Design review of a nanobody against ribosomal protein uL23

The surface covered by this nanobody was a largely hydrophobic patch, edged by a lysine and an aspartate, where helices, strands and loops met. It belonged to large ribosomal subunit protein uL23 from a Candidatus Woesearchaeota archaeon.

Target sequence: MNPYEILNFPKTTEKAIRIMDSENKLVFSVKRTAKKPEIKKAVETAFKVKVERVRTLITPQGEKKAYITLTKDTPAMDLASDLGIM

Starting nanobody: QVQLVESGGGLVQAGGSLRLSCAASGYEDDSVTLGWFRQAPGKEREGVAAMIVALGMLLYADSVKGRFTISRDKGKNTVYLQMDSLKPEDTATYYCAAKEIKAGGRVISHWGQGTQVTVSS

Here is the predicted structure of the unmutated complex.
Amino acid sequence: MNPYEILNFPKTTEKAIRIMDSENKLVFSVKRTAKKPEIKKAVETAFKVKVERVRTLITPQGEKKAYITLTKDTPAMDLASDLGIM
Amino acid sequence: QVQLVESGGGLVQAGGSLRLSCAASGYEDDSVTLGWFRQAPGKEREGVAAMIVALGMLLYADSVKGRFTISRDKGKNTVYLQMDSLKPEDTATYYCAAKEIKAGGRVISHWGQGTQVTVSS
């Protein structure tokens, strides 16, 4: 699987950071055509984590965002901070 | 064993440019994030730019987007941070980092000694 064709970039807005801390979720901009199983696999492969759930939406501007819930074993805030994503 | 050595820091006037270099070796491309962090006096260390090598993904702090560029010359085992349109707020010690991702999303961080960047008004 080629994660480059699935994940565009992480969202690092104040709201995304709050969600990361409070809900253990990563927020990514993803390819418009990306499906939830593909997003799950890309994240699990790239970050060596287990993904509990993926939700997606398309913004009015046409951006597809993914809300990726990690299992409790991996605090999303710690992962993002350690990698320098935020 | 991961080794990181930064260079290229210095004093520069606002609006100027600097290029930082980090000789970086001893990691596997499929499990590493290479990056630059900075720390100004009295502030917490913050991420500036990162390269998630397995994804080919480049990440930037909002404060440096459009002004800073991270890159890598794999043949020279060197990571660069090109800093353009420098502002006094960019004054900090800049650290190169190699962050190995292990099973379970655990991150082992390796840091260089840091190089000082001072931007005068």

The binder's CDR2 lay across the target's N-terminal region and reached A46, F47 and I85, while CDR3 covered target F47, K48, D82 and L83. Numbering runs sequentially along each chain and follows no antibody scheme. All structures and binding outcomes here were predicted by computer, and none was measured.

The first variant carried I101F in CDR3, where the isoleucine rested against target F47, K48 and L83 and made a backbone hydrogen bond to K48. Predicted binding was about the same, and the substitution was not kept. The ring reached target L79 but gave up K48, and binder K99 and G104 lost their hydrogen bonds to target D82 and T74. Gains and losses may have cancelled.

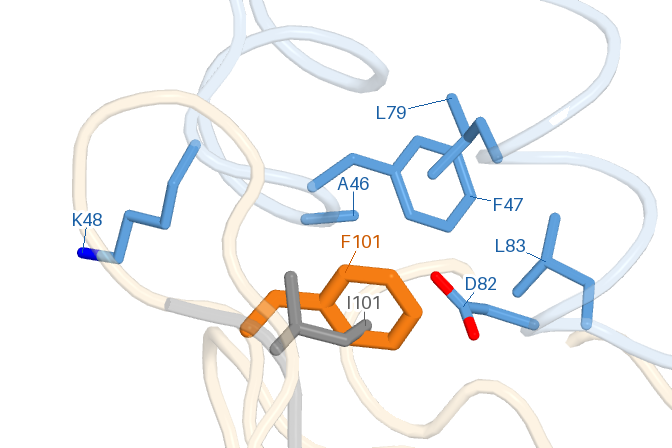
I101F near target F47, K48, L79 and L83, with the old side chain gray, the new one orange and target residues blue. These views use one predicted model apiece and draw its polar contacts as dashes; a bond that most other predictions lack is treated as absent in the text.

M57Q/I101F/V107T combined that substitution with changes to binder M57, which lay against target L7, F9 and F28, and binder V107, which met D82 and L83. The variant was predicted to weaken binding. It could not be placed reliably on the target. Making two hydrophobic contact residues polar was a plausible cause, though neither change was tested alone.

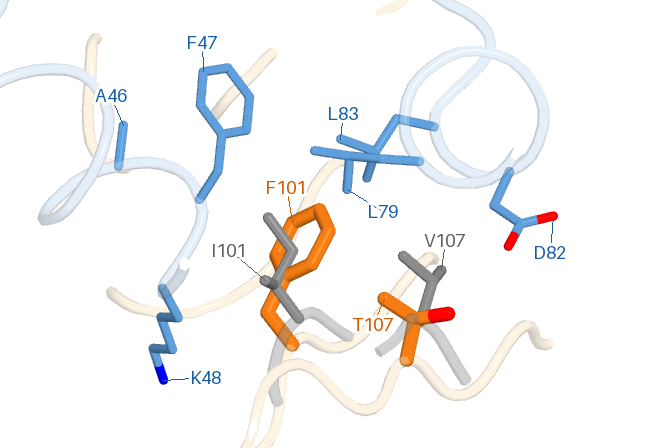
I101F and V107T overlaid on the earlier pose, near target F47, K48, D82 and L83.

K102W replaced a CDR3 lysine that only grazed target K48. Binding was predicted to stay much as it was. The tryptophan also just brushed K48, suggesting that a large side chain had little to reach from here.

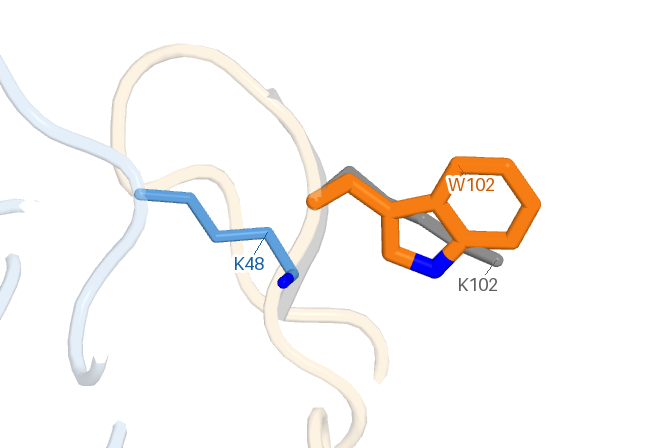
K102W beside target K48.

In CDR1, S31L changed a serine in marginal contact with target K48. This was predicted to weaken binding, so the starting sequence remained the best design so far. The variant had no dependable pose, leaving no contacts to explain the loss.

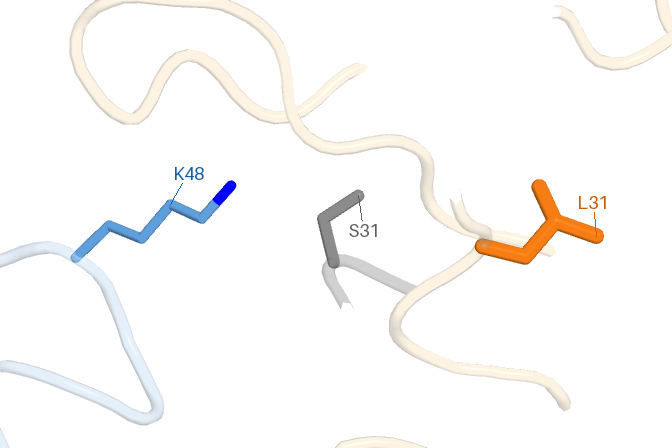
S31L overlaid on the earlier pose, beside target K48.

G56R added a side chain in CDR2, where the glycine had made a backbone hydrogen bond to target Y4. The substitution was predicted to strengthen binding and was carried forward. The arginine both hydrogen-bonded to Y4 and lay against it. A long side chain with a flat, polar tip probably suited the tyrosine, which offers a ring as well as hydrogen-bonding groups.

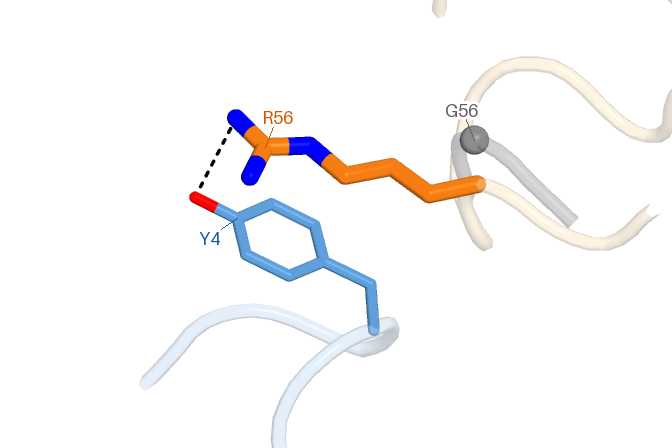
G56R beside target Y4.

L59V shortened a CDR2 residue that sat against target P10 and I85. Predicted binding strengthened, and V59 joined R56 in the best design so far. The valine touched the same residues, so the contacts did not explain the gain, although a compact, beta-branched side chain may have fitted more easily.

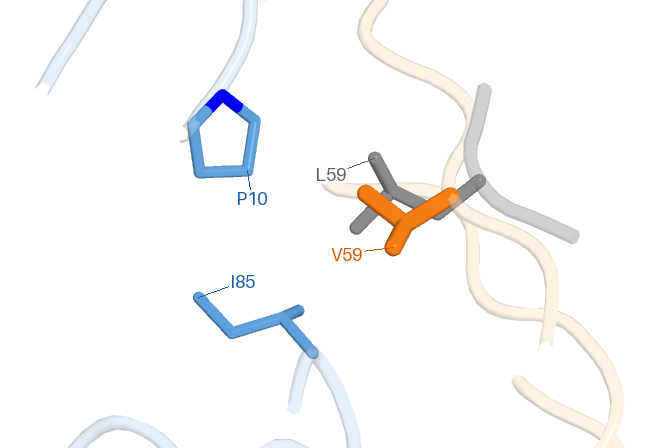
L59V with target P10 and I85.

M57L altered the CDR2 methionine, which by then spanned target L7, N8, F9, P10 and F28. The prediction showed little change in binding, and methionine stayed. Leucine retained only N8, and binder R56 lost its hydrogen bond to target Y4. Why so much lost contact cost so little was unclear.

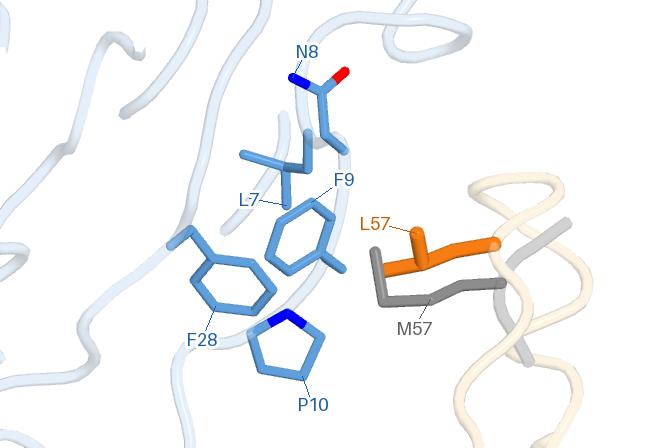
M57L with target L7, N8, F9, P10 and F28.

I101F was then tried in the design carrying R56 and V59, where the isoleucine contacted target F47, K48 and L83. Here it was predicted to weaken binding greatly. The ring kept those partners and added L79, but binder I52 shifted from target I85 to L83. Binder K99 left L83 and traded its hydrogen bond to the D82 backbone for a salt bridge. The bulkier residue seemed to disturb its neighbours, which this design may have tolerated less well than the starting one.

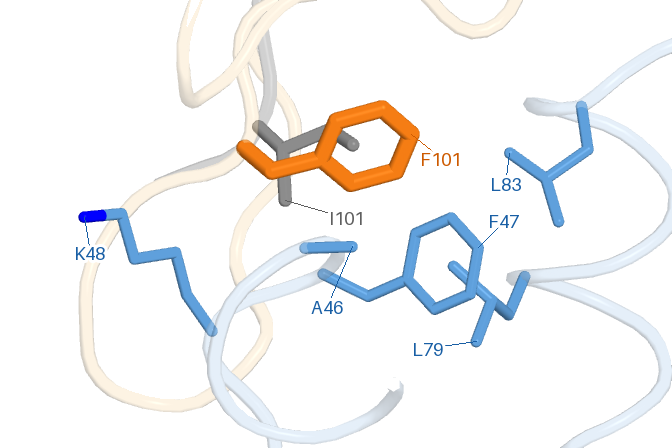
I101F among target F47, K48, L79 and L83.

S31G/R56A/A103K removed the arginine that engaged target Y4 and changed residues in CDR1 and CDR3 that skimmed target K48. Predicted binding held roughly level, and none of the three was adopted. A56 still touched Y4 without the hydrogen bond, G31 and K103 stayed peripheral, and binder D30 gained a salt bridge to K48. That bridge might have offset the missing arginine, but the effects could not be separated.

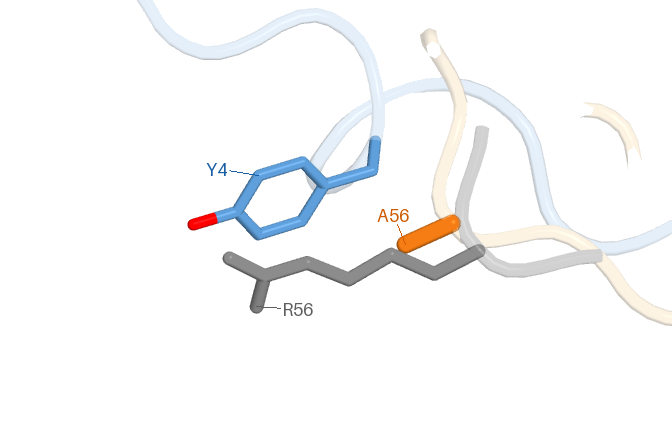
R56A beside target Y4.

A54L enlarged a CDR2 alanine that scarcely reached target Y4. It made no appreciable difference to predicted binding and was set aside. The leucine settled against target P3, T45 and A46, so extra contact with these helices apparently added little by itself.

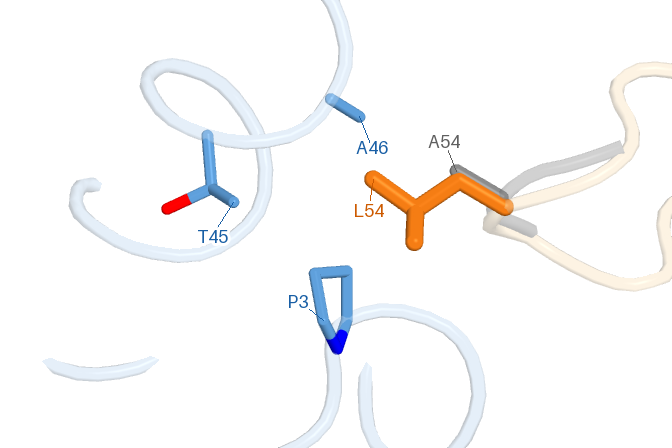
A54L with target P3, T45 and A46.

A54S/K102L/G105K changed the same alanine, the CDR3 lysine at the fringe of target F47 and K48, and a CDR3 glycine whose backbone hydrogen-bonded to that of K48. Together they were predicted to weaken binding severely. No reliable pose emerged. G105K was the likeliest cause, since glycine permits backbone shapes that lysine disfavors, but it was not isolated.

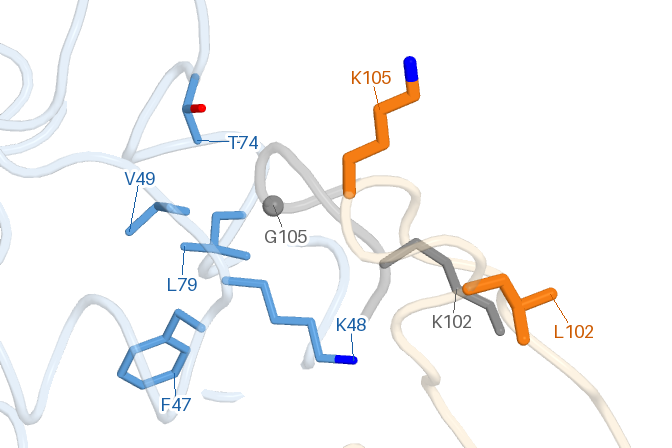
G105K and K102L overlaid on the earlier pose, near target F47, K48, V49, T74 and L79.

G104N replaced the adjacent glycine, whose backbone hydrogen-bonded to the target's K48 backbone and to T74. Binding was predicted to weaken, and the glycine was retained. Both bonds survived, so lost contacts were not the explanation. A side chain may have strained or crowded this part of the loop.

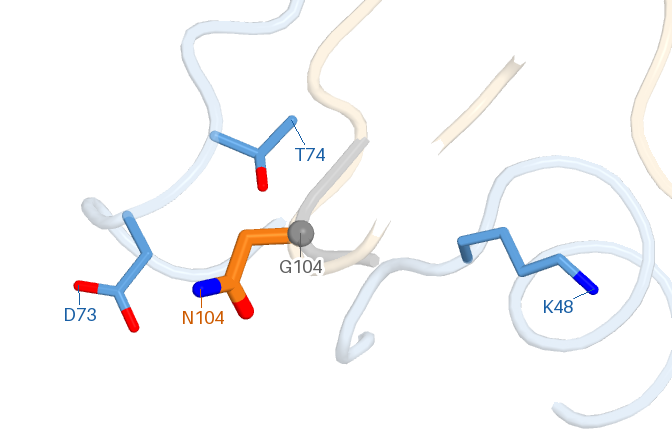
G104N with target K48, D73 and T74.

R56W put a large aromatic residue in place of the arginine that lay along target Y4 and hydrogen-bonded to it. The exchange was predicted to weaken binding. The tryptophan made no lasting contact with the target, perhaps because its rigid ring could not follow the path of the flexible arginine.

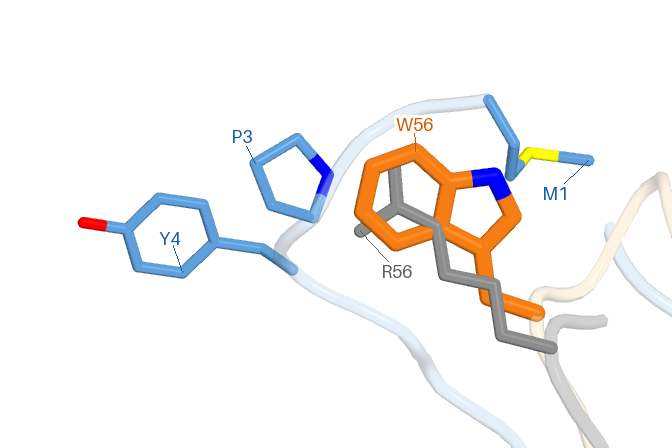
R56W near target M1, P3 and Y4.

D30E/A54L/A103P involved all three CDRs. Binder D30 had no stable target contact, while A54 and A103 lightly touched target Y4 and K48, respectively. The combination was predicted to strengthen binding and became the best design so far. L54 rested on target T45 and A46, E30 still had no steady partner, and P103 only grazed K48. Since A54L alone had been neutral, the gain probably needed at least one of the other substitutions. Proline might have stiffened CDR3 in a useful shape, but no variant tested it alone.

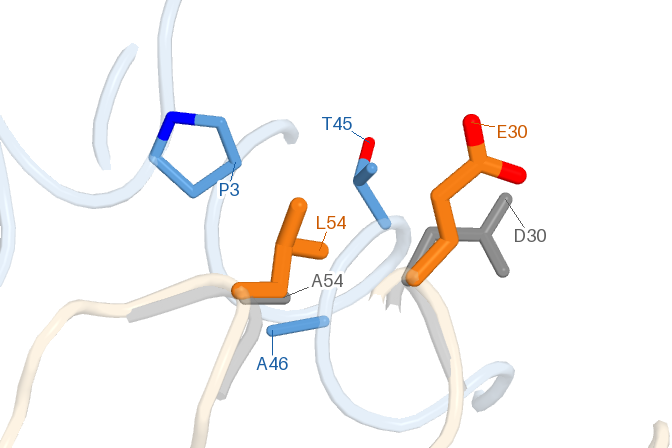
A54L and D30E, shown with target P3, T45 and A46.

L54S swapped the new leucine, with its contacts to target T45 and A46, for a small polar residue. Predicted binding was essentially unchanged, and leucine stayed. The serine hardly reached target Y4 and A46, again suggesting that packing from position 54 mattered little.

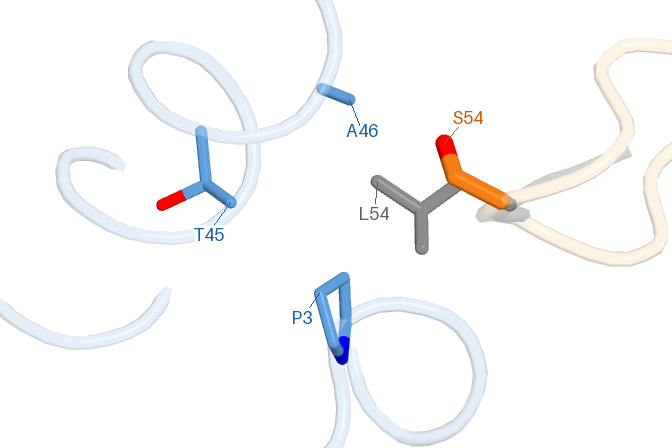
L54S with target P3, T45 and A46.

I101F was next made in this updated design, with the isoleucine still against target F47, K48 and L83. It was predicted to weaken binding sharply. The phenylalanine gained L79 and a backbone hydrogen bond to K48 but no longer packed against that lysine. Binder I52 again moved from target I85 to L83, and binder K99 lost both L83 and its bond to the D82 backbone. New contacts from binder T33 to target L83 and binder L54 to target P3 evidently did not make up for the rearrangement.

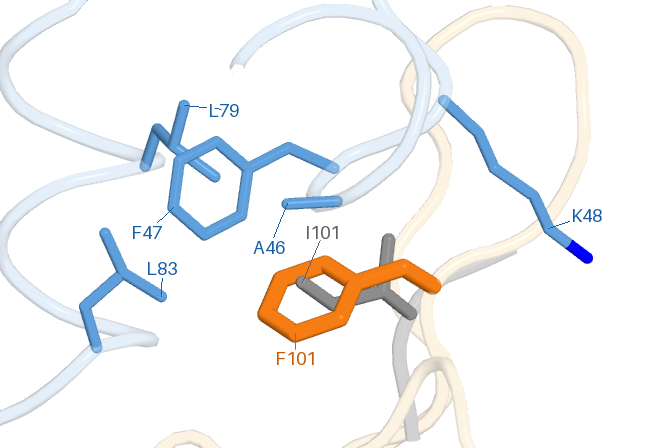
I101F with target A46, F47, K48, L79 and L83.

L54I/R56G/I101L changed the binder residues that met target T45 and A46, target Y4, and target F47, K48 and L83, respectively. A large weakening of binding was predicted. I54 kept only A46, G56 had no steady contact, and L101 kept the isoleucine's partners. Losing the arginine probably contributed, and leucine's different branching at 101 may have too, but their shares were unknown.

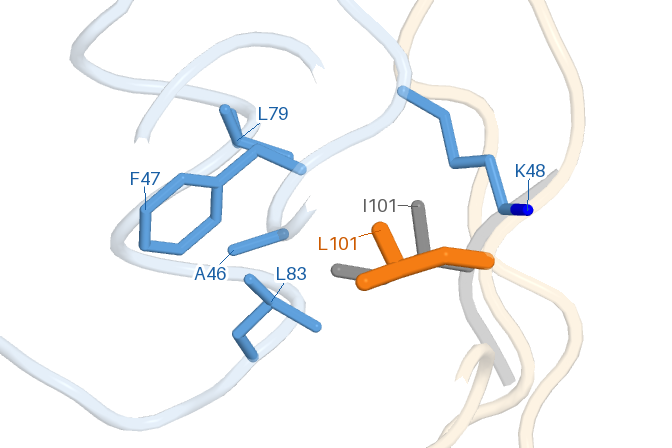
I101L among target F47, K48, L79 and L83.

R56M replaced the arginine on target Y4 with a long, flexible but uncharged residue. This was predicted to weaken binding, and the arginine stayed. Methionine still lay against Y4 but made no hydrogen bond. Arginine's polar tip therefore seemed useful, although the earlier M57L and R56A-containing variants had lost that bond without a clear penalty.

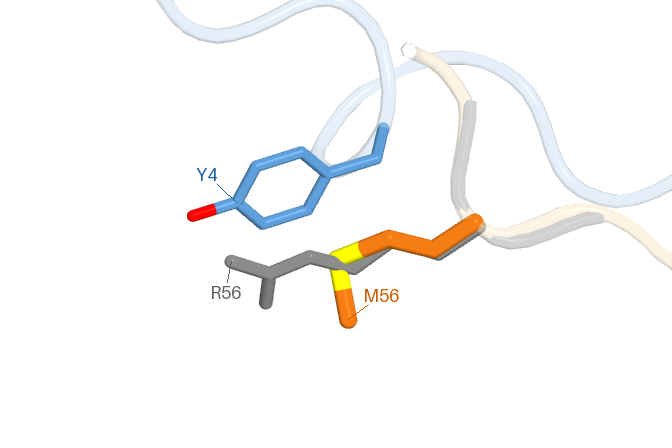
R56M beside target Y4.

The best design overall was D30E/A54L/G56R/L59V/A103P. Together these substitutions were predicted to strengthen binding greatly over the start, and the interface was modelled with confidence.

Final nanobody: QVQLVESGGGLVQAGGSLRLSCAASGYEDESVTLGWFRQAPGKEREGVAAMIVLLRMLVYADSVKGRFTISRDKGKNTVYLQMDSLKPEDTATYYCAAKEIKPGGRVISHWGQGTQVTVSS

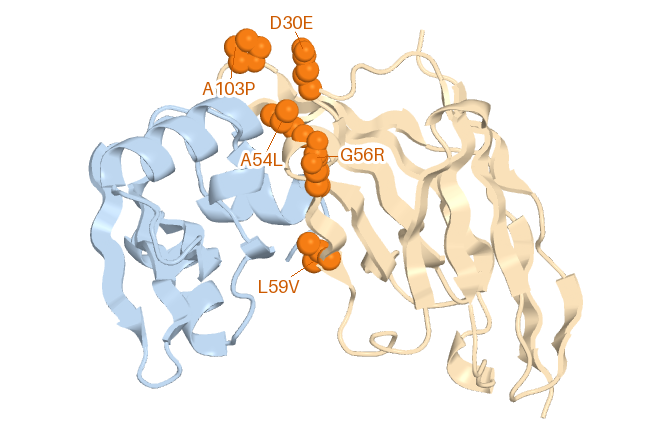
The final complex, with the target pale blue, the binder pale orange and side chains that differ from the start as orange spheres.

On this target, the predictions favored hydrophobic side chains of moderate size, bordered by hydrogen bonds. In CDR2 that meant arginine at 56 against target Y4 and valine at 59 against P10 and I85. Binder I52, L55 and M57 covered the hydrophobic surface around target L7, F9 and F47, and framework F37 met target G84. Of those four, only 57 was varied, and it accepted leucine. In CDR3 the predictions favored isoleucine at 101 on target F47 and L83, and glycines at 104 and 105 pairing with the K48 backbone, with binder K99 and V107 engaging D82 and L83. Position 54 was permissive, 102 accepted tryptophan, and E30 and P103 were supported only as part of a combination.

The predictions argued against phenylalanine at 101 once CDR2 had improved, tryptophan or methionine at 56, asparagine at 104 and leucine at 31. Less directly, they also disfavored lysine at 105 and polar residues at 57 and 107. Added contact was a poor guide by itself, and the predictions tended to favor side chains that fitted without displacing their neighbours.